A tyrosine on a target helix, with a glutamate on a nearby strand, marked one end of the binding site. From there the site ran along a helical surface that mixed nonpolar and charged side chains. The target was a predicted nucleotidyltransferase from Sporomusaceae, possibly a single domain of it, and the binder was a helical minibinder of 93 residues.

Target sequence: MAGQPAKRVGVNEVRGKILPLCQERPTIAAVFLFGSYGTCYQTQFSDIDLGVLFFPDGIPNLRGEMGLAGAFSSALGRDDVDLVIMNKAPLPLRYRIVAEGEILYEKDYVYTSDFLAATYKYFLDYNIDYRMFMAEYSRSLKEAYKVNG

Starting binder: MTEKEKKKKVAKEIIEKAEAEIEKAAEYDPELREELEEIIDAIKNPEFSPEEQLELIKEFNEKHKGDEKKRGAIFTIVDGFFKIAVAKKRLKN

Modelled complex:
């Protein structure tokens, strides 16, 4: 890394502080930073927005998610950390994190690359399906996001 | 080997594997690969409006509607294109 502007120093500090937490949790595949923190638009009021990608067999339940949020806040020494479980995120949010975000931690390059690729592919399909669904209103939701009783 | 060199090697392996999967999926309809490549290039082109991009996708889907074997090949080829695009972008870091 050539040079370290003040905002890049903050990002590197976040990366360093979360590293032990990520290393001790084998189910974390990657962590993304997104939002305004670490960009030219950062203010003193900017939250730290983190997207956490899990391997499929380690996706946390609600209790696990709450515990993880506490662990990240503790590791960073801050109470303005927003955590998104990328495996569960609505596709528009997942896409935003993938497209805008910066990877702070990555345990598995292939898995992360596949997740990035799948996100772009699904977002294309989502836009097509959404437009066609709105045009054909009243159709079953199985293909889009099935909710069957 | 450094971590950066390991990642570059893996990215190249991802590209090679994805190319092989695309070639296999397109073997019985080579025109399909070219059509999908053109659509993806158009979607990435900022000179195309979102409406023009959507129309290209609709035309392609109507042309290939109802061909279930071709539908599977389409998903595999598009999946491979995105894997290659991501891997290439990550190589540039």
């Amino acid at each position: 890394m050539a040079g370290q502007p003040a905002k890049r120093v903050g990002v590197n500090e976040v990366r360093g502080k979360i590293l032990p937490l990520c290393q001790e949790r084998p189910t974390i595949a990657a962590v993304f930073l997104f939002g305004s923190y670490g960009t030219c638009y950062q203010t003193q009021f900017s939250d730290i927005d983190l997207g956490v990608l899990f391997f499929p067999d380690g996706i946390p339940n609600l209790r696990g998610e709450m515990g993880l949020a506490g662990a990240f806040s503790s590791a960073l020494g801050r109470d303005d950390v927003d955590l998104v479980i990328m495996n569960k995120a609505p596709l528009p949010l997942r896409y935003r994190i993938v497209a805008e975000g910066e990877i702070l931690y990555e345990k598995d390059y292939v898995y992360t690359s596949d997740f990035l690729a799948a996100t772009y592919k699904y977002f294309l399909d989502y836009n097509i399906d959404y437009r066609m669904f709105m045009a054909e209103y009243s159709r079953s939701l199985k293909e889009a996001y099935k909710v069957n009783g | 080997m450094t971590e950066k060199e390991k990642k570059k090697k893996v990215a190249k392996e991802i590209i090679e594997k994805a190319e092989a999967e695309i070639e296999k999926a397109a073997e019985y309809d080579p025109e399909l690969r070219e059509e999908l490549e053109e659509i993806i290039d158009a979607i990435k082109n900022p000179e195309f409006s979102p409406e023009e991009q959507l129309e290209l996708i609709k035309e392609f889907n109507e042309k290939h509607k109802g061909d279930e074997k071709k539908r599977g090949a389409i998903f595999t080829i598009v999946d491979g294109f995105f894997k290659i695009a991501v891997a290439k972008k990550r190589l540039k870091n």

Nothing here was measured: the structures were predicted, and each effect came from comparing computed interfaces. At the start, the binder's first helix lay against target Tyr109, while its fourth followed the target from Glu106 to Leu124. Each design was made from the running best and compared with it.

L54T, in the binder's third helix, was predicted to improve binding. Leu54 had only grazed target Ile128 and Arg131, whereas threonine packed against Met132. The smaller, more polar side chain may have fitted this edge of the site more comfortably. The design became the running best.

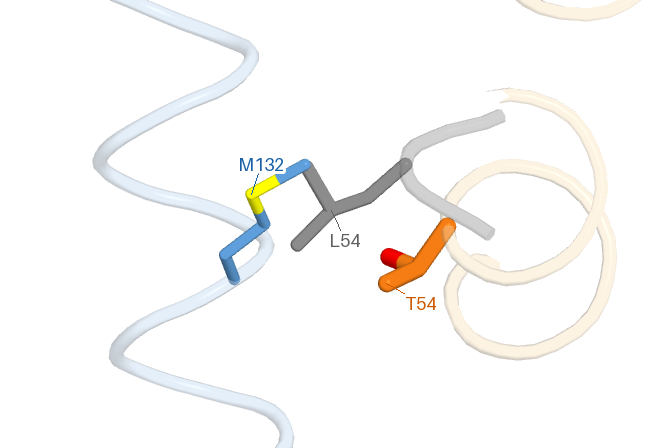
L54T near target Met132, with the old binder laid onto the new pose, the old side chain in gray, the new one in orange and target residues in blue. The close-ups each come from a single predicted structure, whose polar contacts are dashed; the description keeps to bonds found in a majority of the models.

R90S, in the fourth helix, was expected to hurt badly. Arg90 had formed a salt bridge with target Glu106, packed on Tyr109, and hydrogen-bonded to both the Tyr109 backbone and Ser113. Serine is uncharged and probably too short to span those partners. The variant had no reliable pose, and arginine stayed.

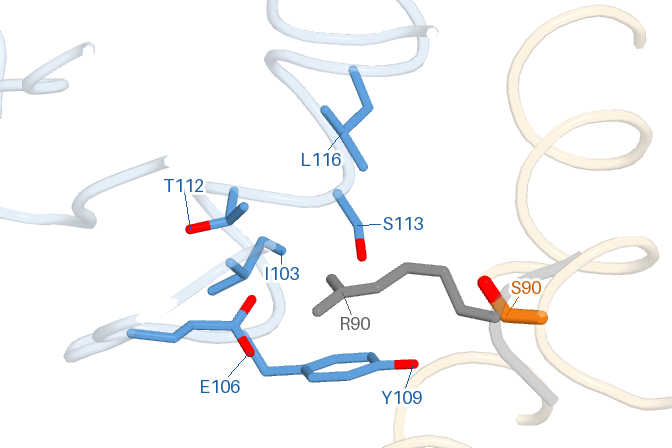
R90S laid onto the earlier pose, with target Glu106, Tyr109 and Ser113 among the residues drawn.

With K7R, in the first helix, the prediction was essentially unchanged. Like lysine, arginine paired with target Glu106 and rested on Tyr109. Either long, positive side chain seemed adequate, and the running best kept Lys7.

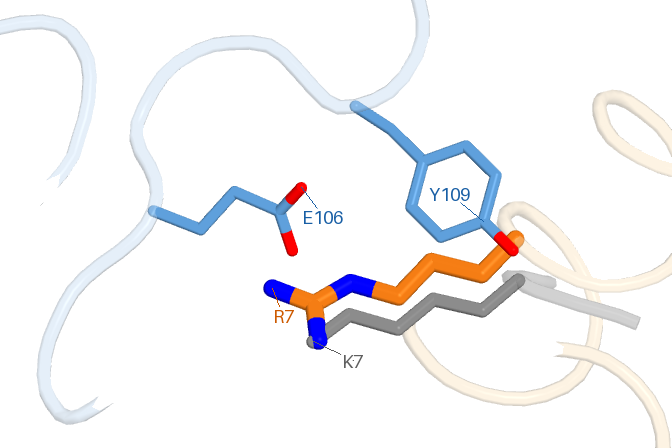
K7R beside target Glu106 and Tyr109.

K7M was predicted to be harmful. Methionine preserved the packing on target Tyr109 but could not form the salt bridge with Glu106. Alongside the arginine result, this suggested that the charge mattered beyond simply covering the ring. The substitution was dropped.

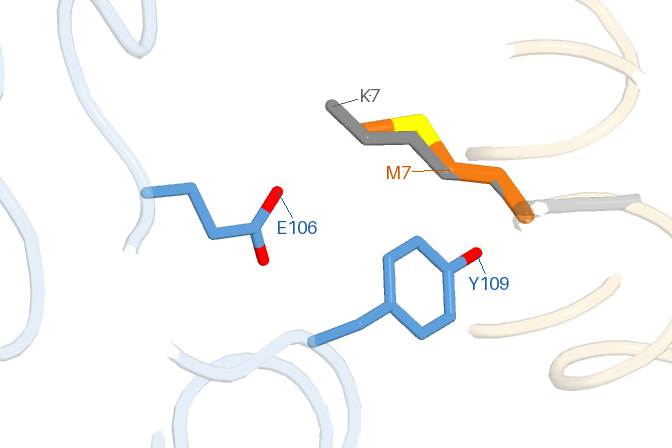
K7M beside target Glu106 and Tyr109.

F82I, in the fourth helix, was predicted to impair binding severely. The Phe82 ring had lain against target Ala117, Tyr120, Lys121 and Leu124. Isoleucine is also hydrophobic, but its shorter, branched shape probably could not cover that patch. It gave no dependable pose and was discarded.

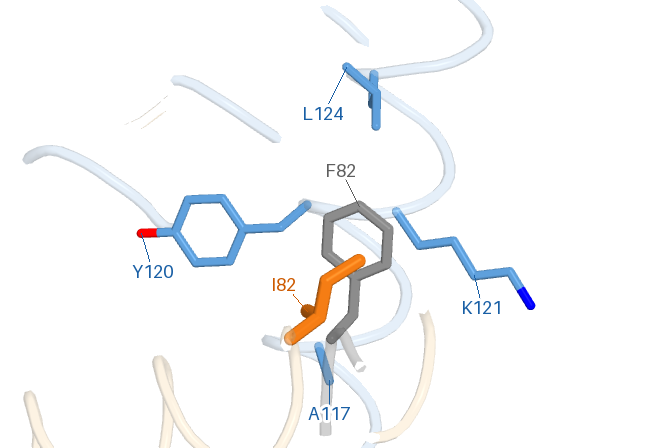
F82I at the patch formed by target Ala117, Tyr120, Lys121 and Leu124.

The pair V10A+R33L was expected to hurt greatly. Val10 in the first helix had packed on target Tyr109, while Arg33 in the second had made no lasting target contact. The complex could no longer be modelled with confidence. Trimming the side chain next to Tyr109 was a plausible cause, but an effect of Leu33 on the binder's fold could not be excluded. Neither was kept.

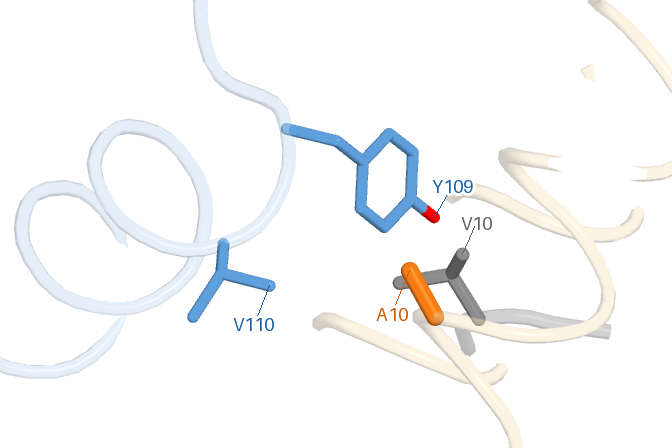
V10A near target Tyr109 and Val110.

R90M was predicted to be very harmful. Methionine offers much of arginine's length, but neither its charge for target Glu106 nor its hydrogen-bond donors for Ser113 and the Tyr109 backbone. As with serine, no convincing pose emerged, which pointed to the polar tip of Arg90 as important. Arginine remained.

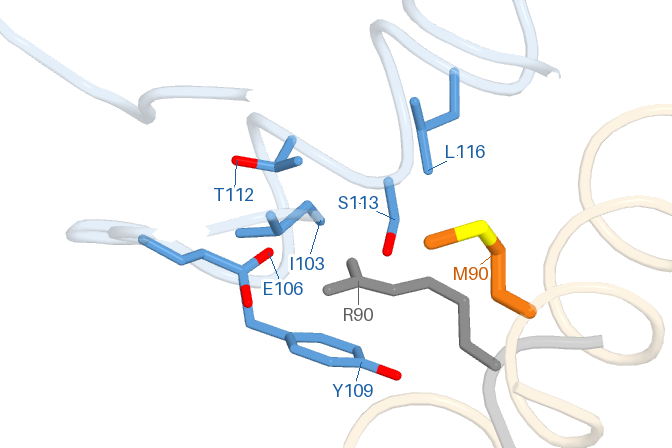
R90M laid onto the earlier pose, near target Glu106, Tyr109 and Ser113.

For I14P, the predicted harm was large. In the running best, Ile14 packed against target Tyr109 and Val110. Proline lacks the backbone NH that a helix needs, so it may have distorted the first helix as well as removing that packing. The pose became uncertain, and Ile14 was retained.

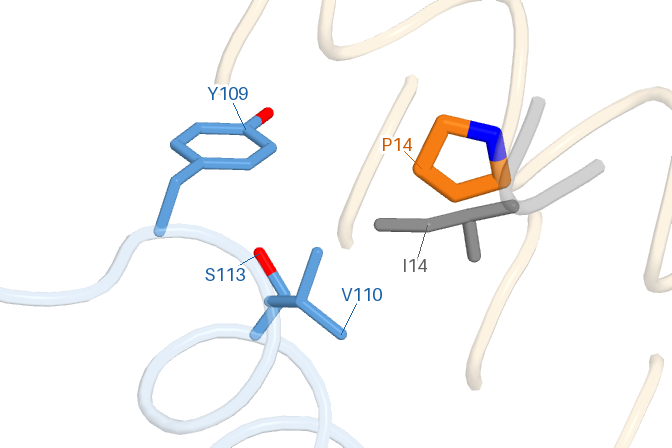
I14P near target Tyr109, Val110 and Ser113.

F82Y was predicted to impair binding sharply. Tyrosine still met target Tyr120, Lys121 and Leu124, but it lost Ala117. The binder also shifted, and its Ile43 came away from target Ile128. The added hydroxyl apparently did not suit a patch fitted to the plain ring, so Phe82 stayed.

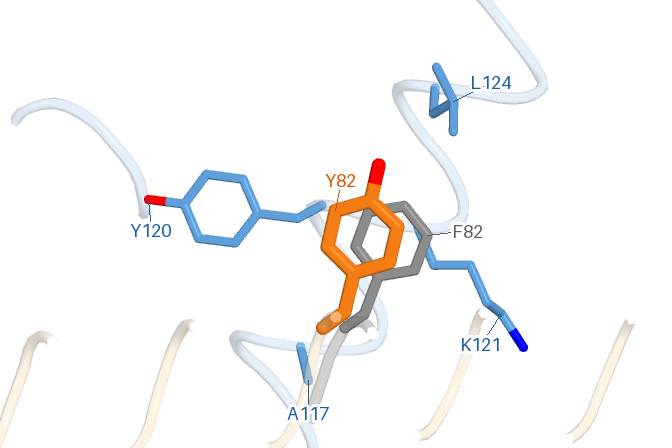
F82Y with target Ala117, Tyr120, Lys121 and Leu124.

I14R+F82Y was also expected to hurt a great deal. It placed a charge where isoleucine had met target Tyr109 and Val110, and again altered the ring facing Tyr120. No trustworthy pose resulted. Since F82Y alone had already fared so poorly, the share due to Arg14 was unclear. Both were set aside.

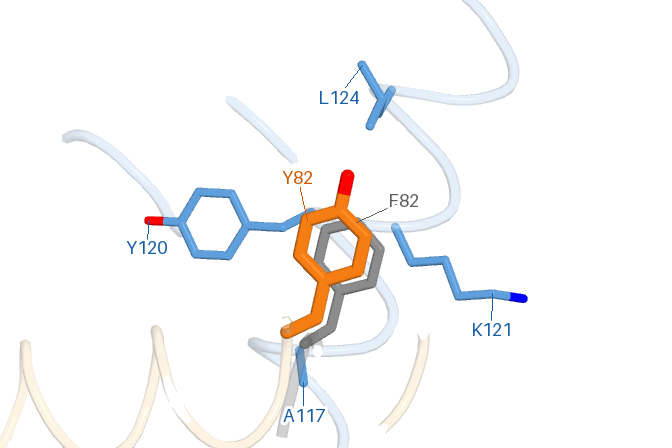
F82Y from the double substitution, near target Ala117, Tyr120, Lys121 and Leu124.

V10L was predicted to be helpful. Leucine packed on target Tyr109 just as valine had, so the contacts alone did not explain the gain. Its longer reach may have improved the fit, or its greater preference for helices may have steadied the first helix. This became the running best.

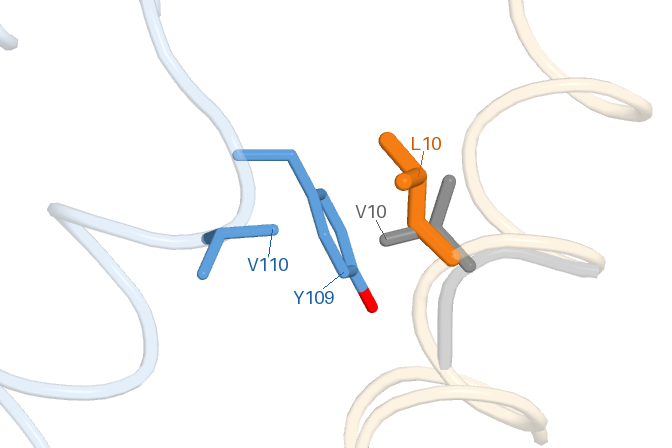
V10L beside target Tyr109 and Val110.

Together, N61Y+F75D were expected to help. Neither Asn61 in the third helix nor Phe75 in the fourth had held a steady target contact. Tyr61 now packed on target Leu124 and Asp125 and hydrogen-bonded to the latter, while Asp75 lightly brushed Lys121. The binder shifted: its Lys58 gained packing on Leu124 and its Asp79 on Lys121, while Ile43 left Leu124 and Ile128, and Thr54 left Met132. A ring with a polar tip seemed well suited to this mixed surface, though the two effects could not be separated. Both were carried forward.

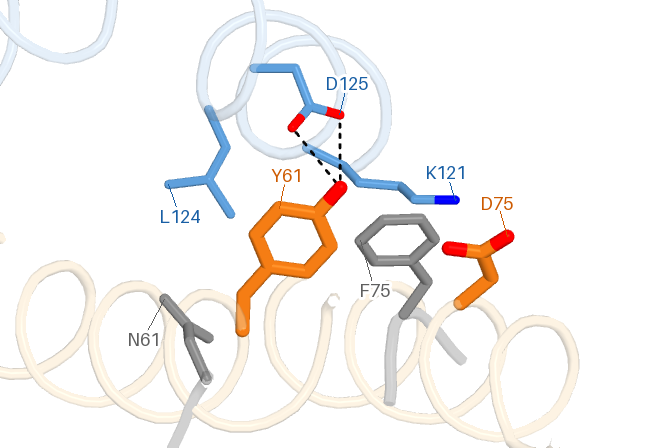
N61Y+F75D near target Lys121, Leu124 and Asp125, with the old binder laid onto the new pose.

A11G+K65M was predicted to improve binding. In the first helix, Ala11 had packed on target Tyr109, which glycine scarcely reached. In the third, Lys65 had lacked a steady partner, but methionine settled against target Ile128. Binder Tyr61 also gained packing on Lys121, while Asp79 lost its packing and salt bridge there. The new hydrophobic contact was a plausible source of the gain, although neither substitution was tested alone. The pair joined the running best.

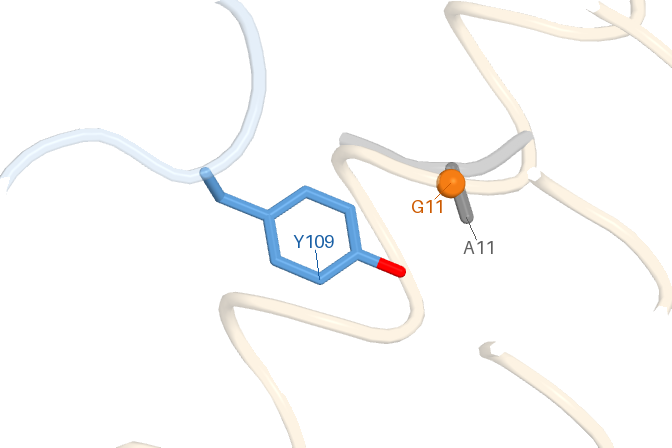
A11G beside target Tyr109.

K58E+R71L was expected to hurt. Lys58 in the third helix had packed on target Leu124, close to the like charge of Arg131, whereas glutamate only skimmed Met132, Ala135 and Arg139. Position 71 in the fourth helix made no stable contact in either form. Binder Ile43, Gln53 and Ile57 picked up contacts, but Tyr61 lost its packing on Lys121 and Leu124 and its hydrogen bond to Asp125. That loss may have outweighed the gains, and the pair was not kept.

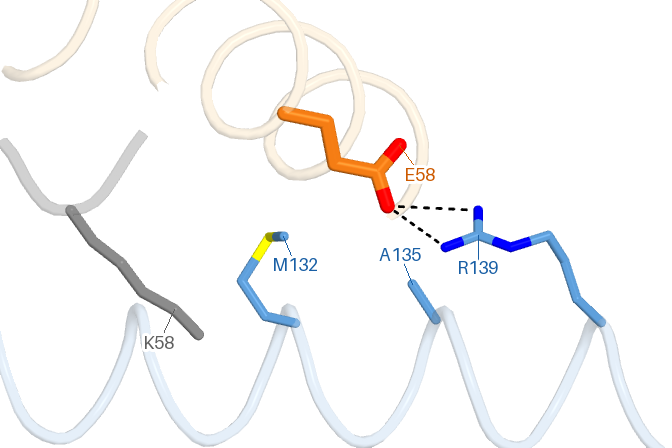
K58E near target Met132, Ala135 and Arg139, with the old binder laid onto the new pose.

Y61K was predicted to be harmless but no improvement. Tyrosine had touched target Lys121, Leu124, Asp125 and Ile128. Lysine kept the Ile128 packing and replaced the hydrogen bond to Asp125 with a salt bridge. Binder Asp79 regained its pairing with Lys121, while Val78 lost Lys121 and Lys83 lost Ala117. The exchanges seemed to balance, and Tyr61 stayed.

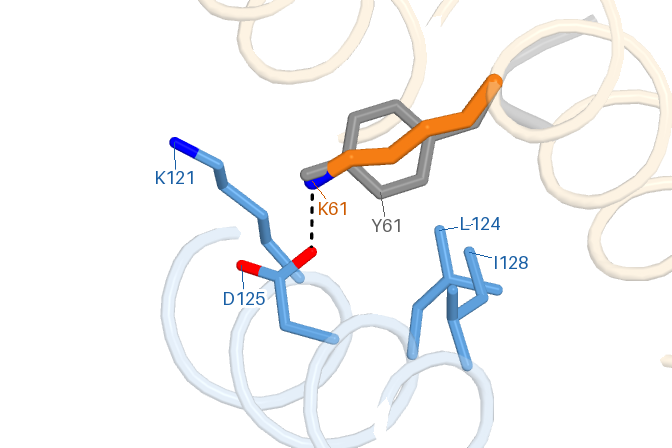
Y61K with target Lys121, Leu124, Asp125 and Ile128.

A42L+K58E made little difference to the prediction. Position 42 in the second helix had no steady target contact either way, and Glu58 packed on target Leu124 as lysine had. Removing the positive charge near Arg131 thus brought no evident benefit in this pair. It also suggested that Glu58 alone did not account for the earlier harm from K58E+R71L. The running best stood.

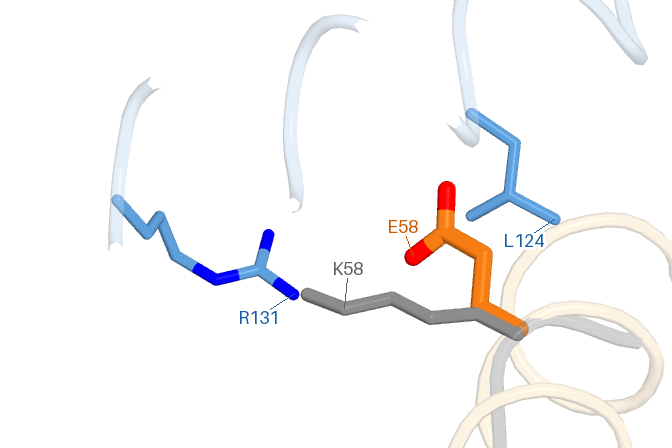
K58E near target Leu124 and Arg131.

The best design overall carried V10L+A11G+L54T+N61Y+K65M+F75D. It had a confidently modelled interface and was predicted to bind far better than the start.

Final binder: MTEKEKKKKLGKEIIEKAEAEIEKAAEYDPELREELEEIIDAIKNPEFSPEEQTELIKEFYEKHMGDEKKRGAIDTIVDGFFKIAVAKKRLKN

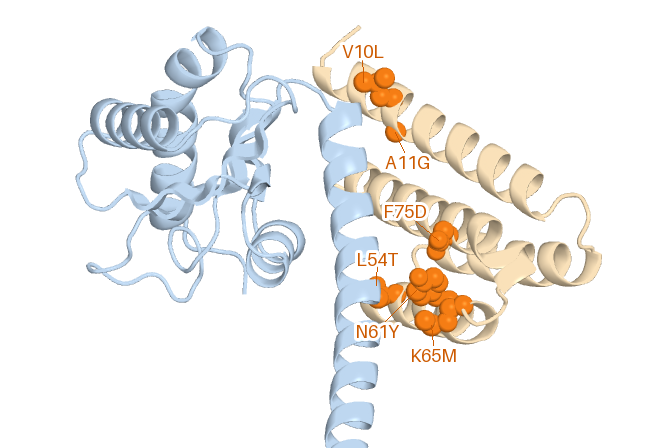
The final complex, with the target in pale blue, the binder in pale orange and the side chains that differ from the start as orange spheres.

For this target, the predictions favored two anchors on the binder's fourth helix: arginine at 90, linking target Glu106, Tyr109 and Ser113, and phenylalanine at 82, covering Ala117, Tyr120, Lys121 and Leu124. Binder Val86 packed between them and was never varied. On the first helix, they favored lysine or arginine at 7 for Glu106, and substantial aliphatic side chains, Leu10 and Ile14, against Tyr109 and Val110.

The other end of the site appeared more tolerant. Binder position 61 accepted tyrosine or lysine, each long enough to pack on target Ile128 while making a polar contact with Asp125. Met65 added nonpolar cover on Ile128, and in the final model binder Asp75 and Glu62 paired with target Lys121 and Arg131, although none of these three was tested alone. The predictions argued against uncharged replacements at 7 or 90, isoleucine or tyrosine at 82, proline at 14 and, less certainly, a smaller side chain at 10.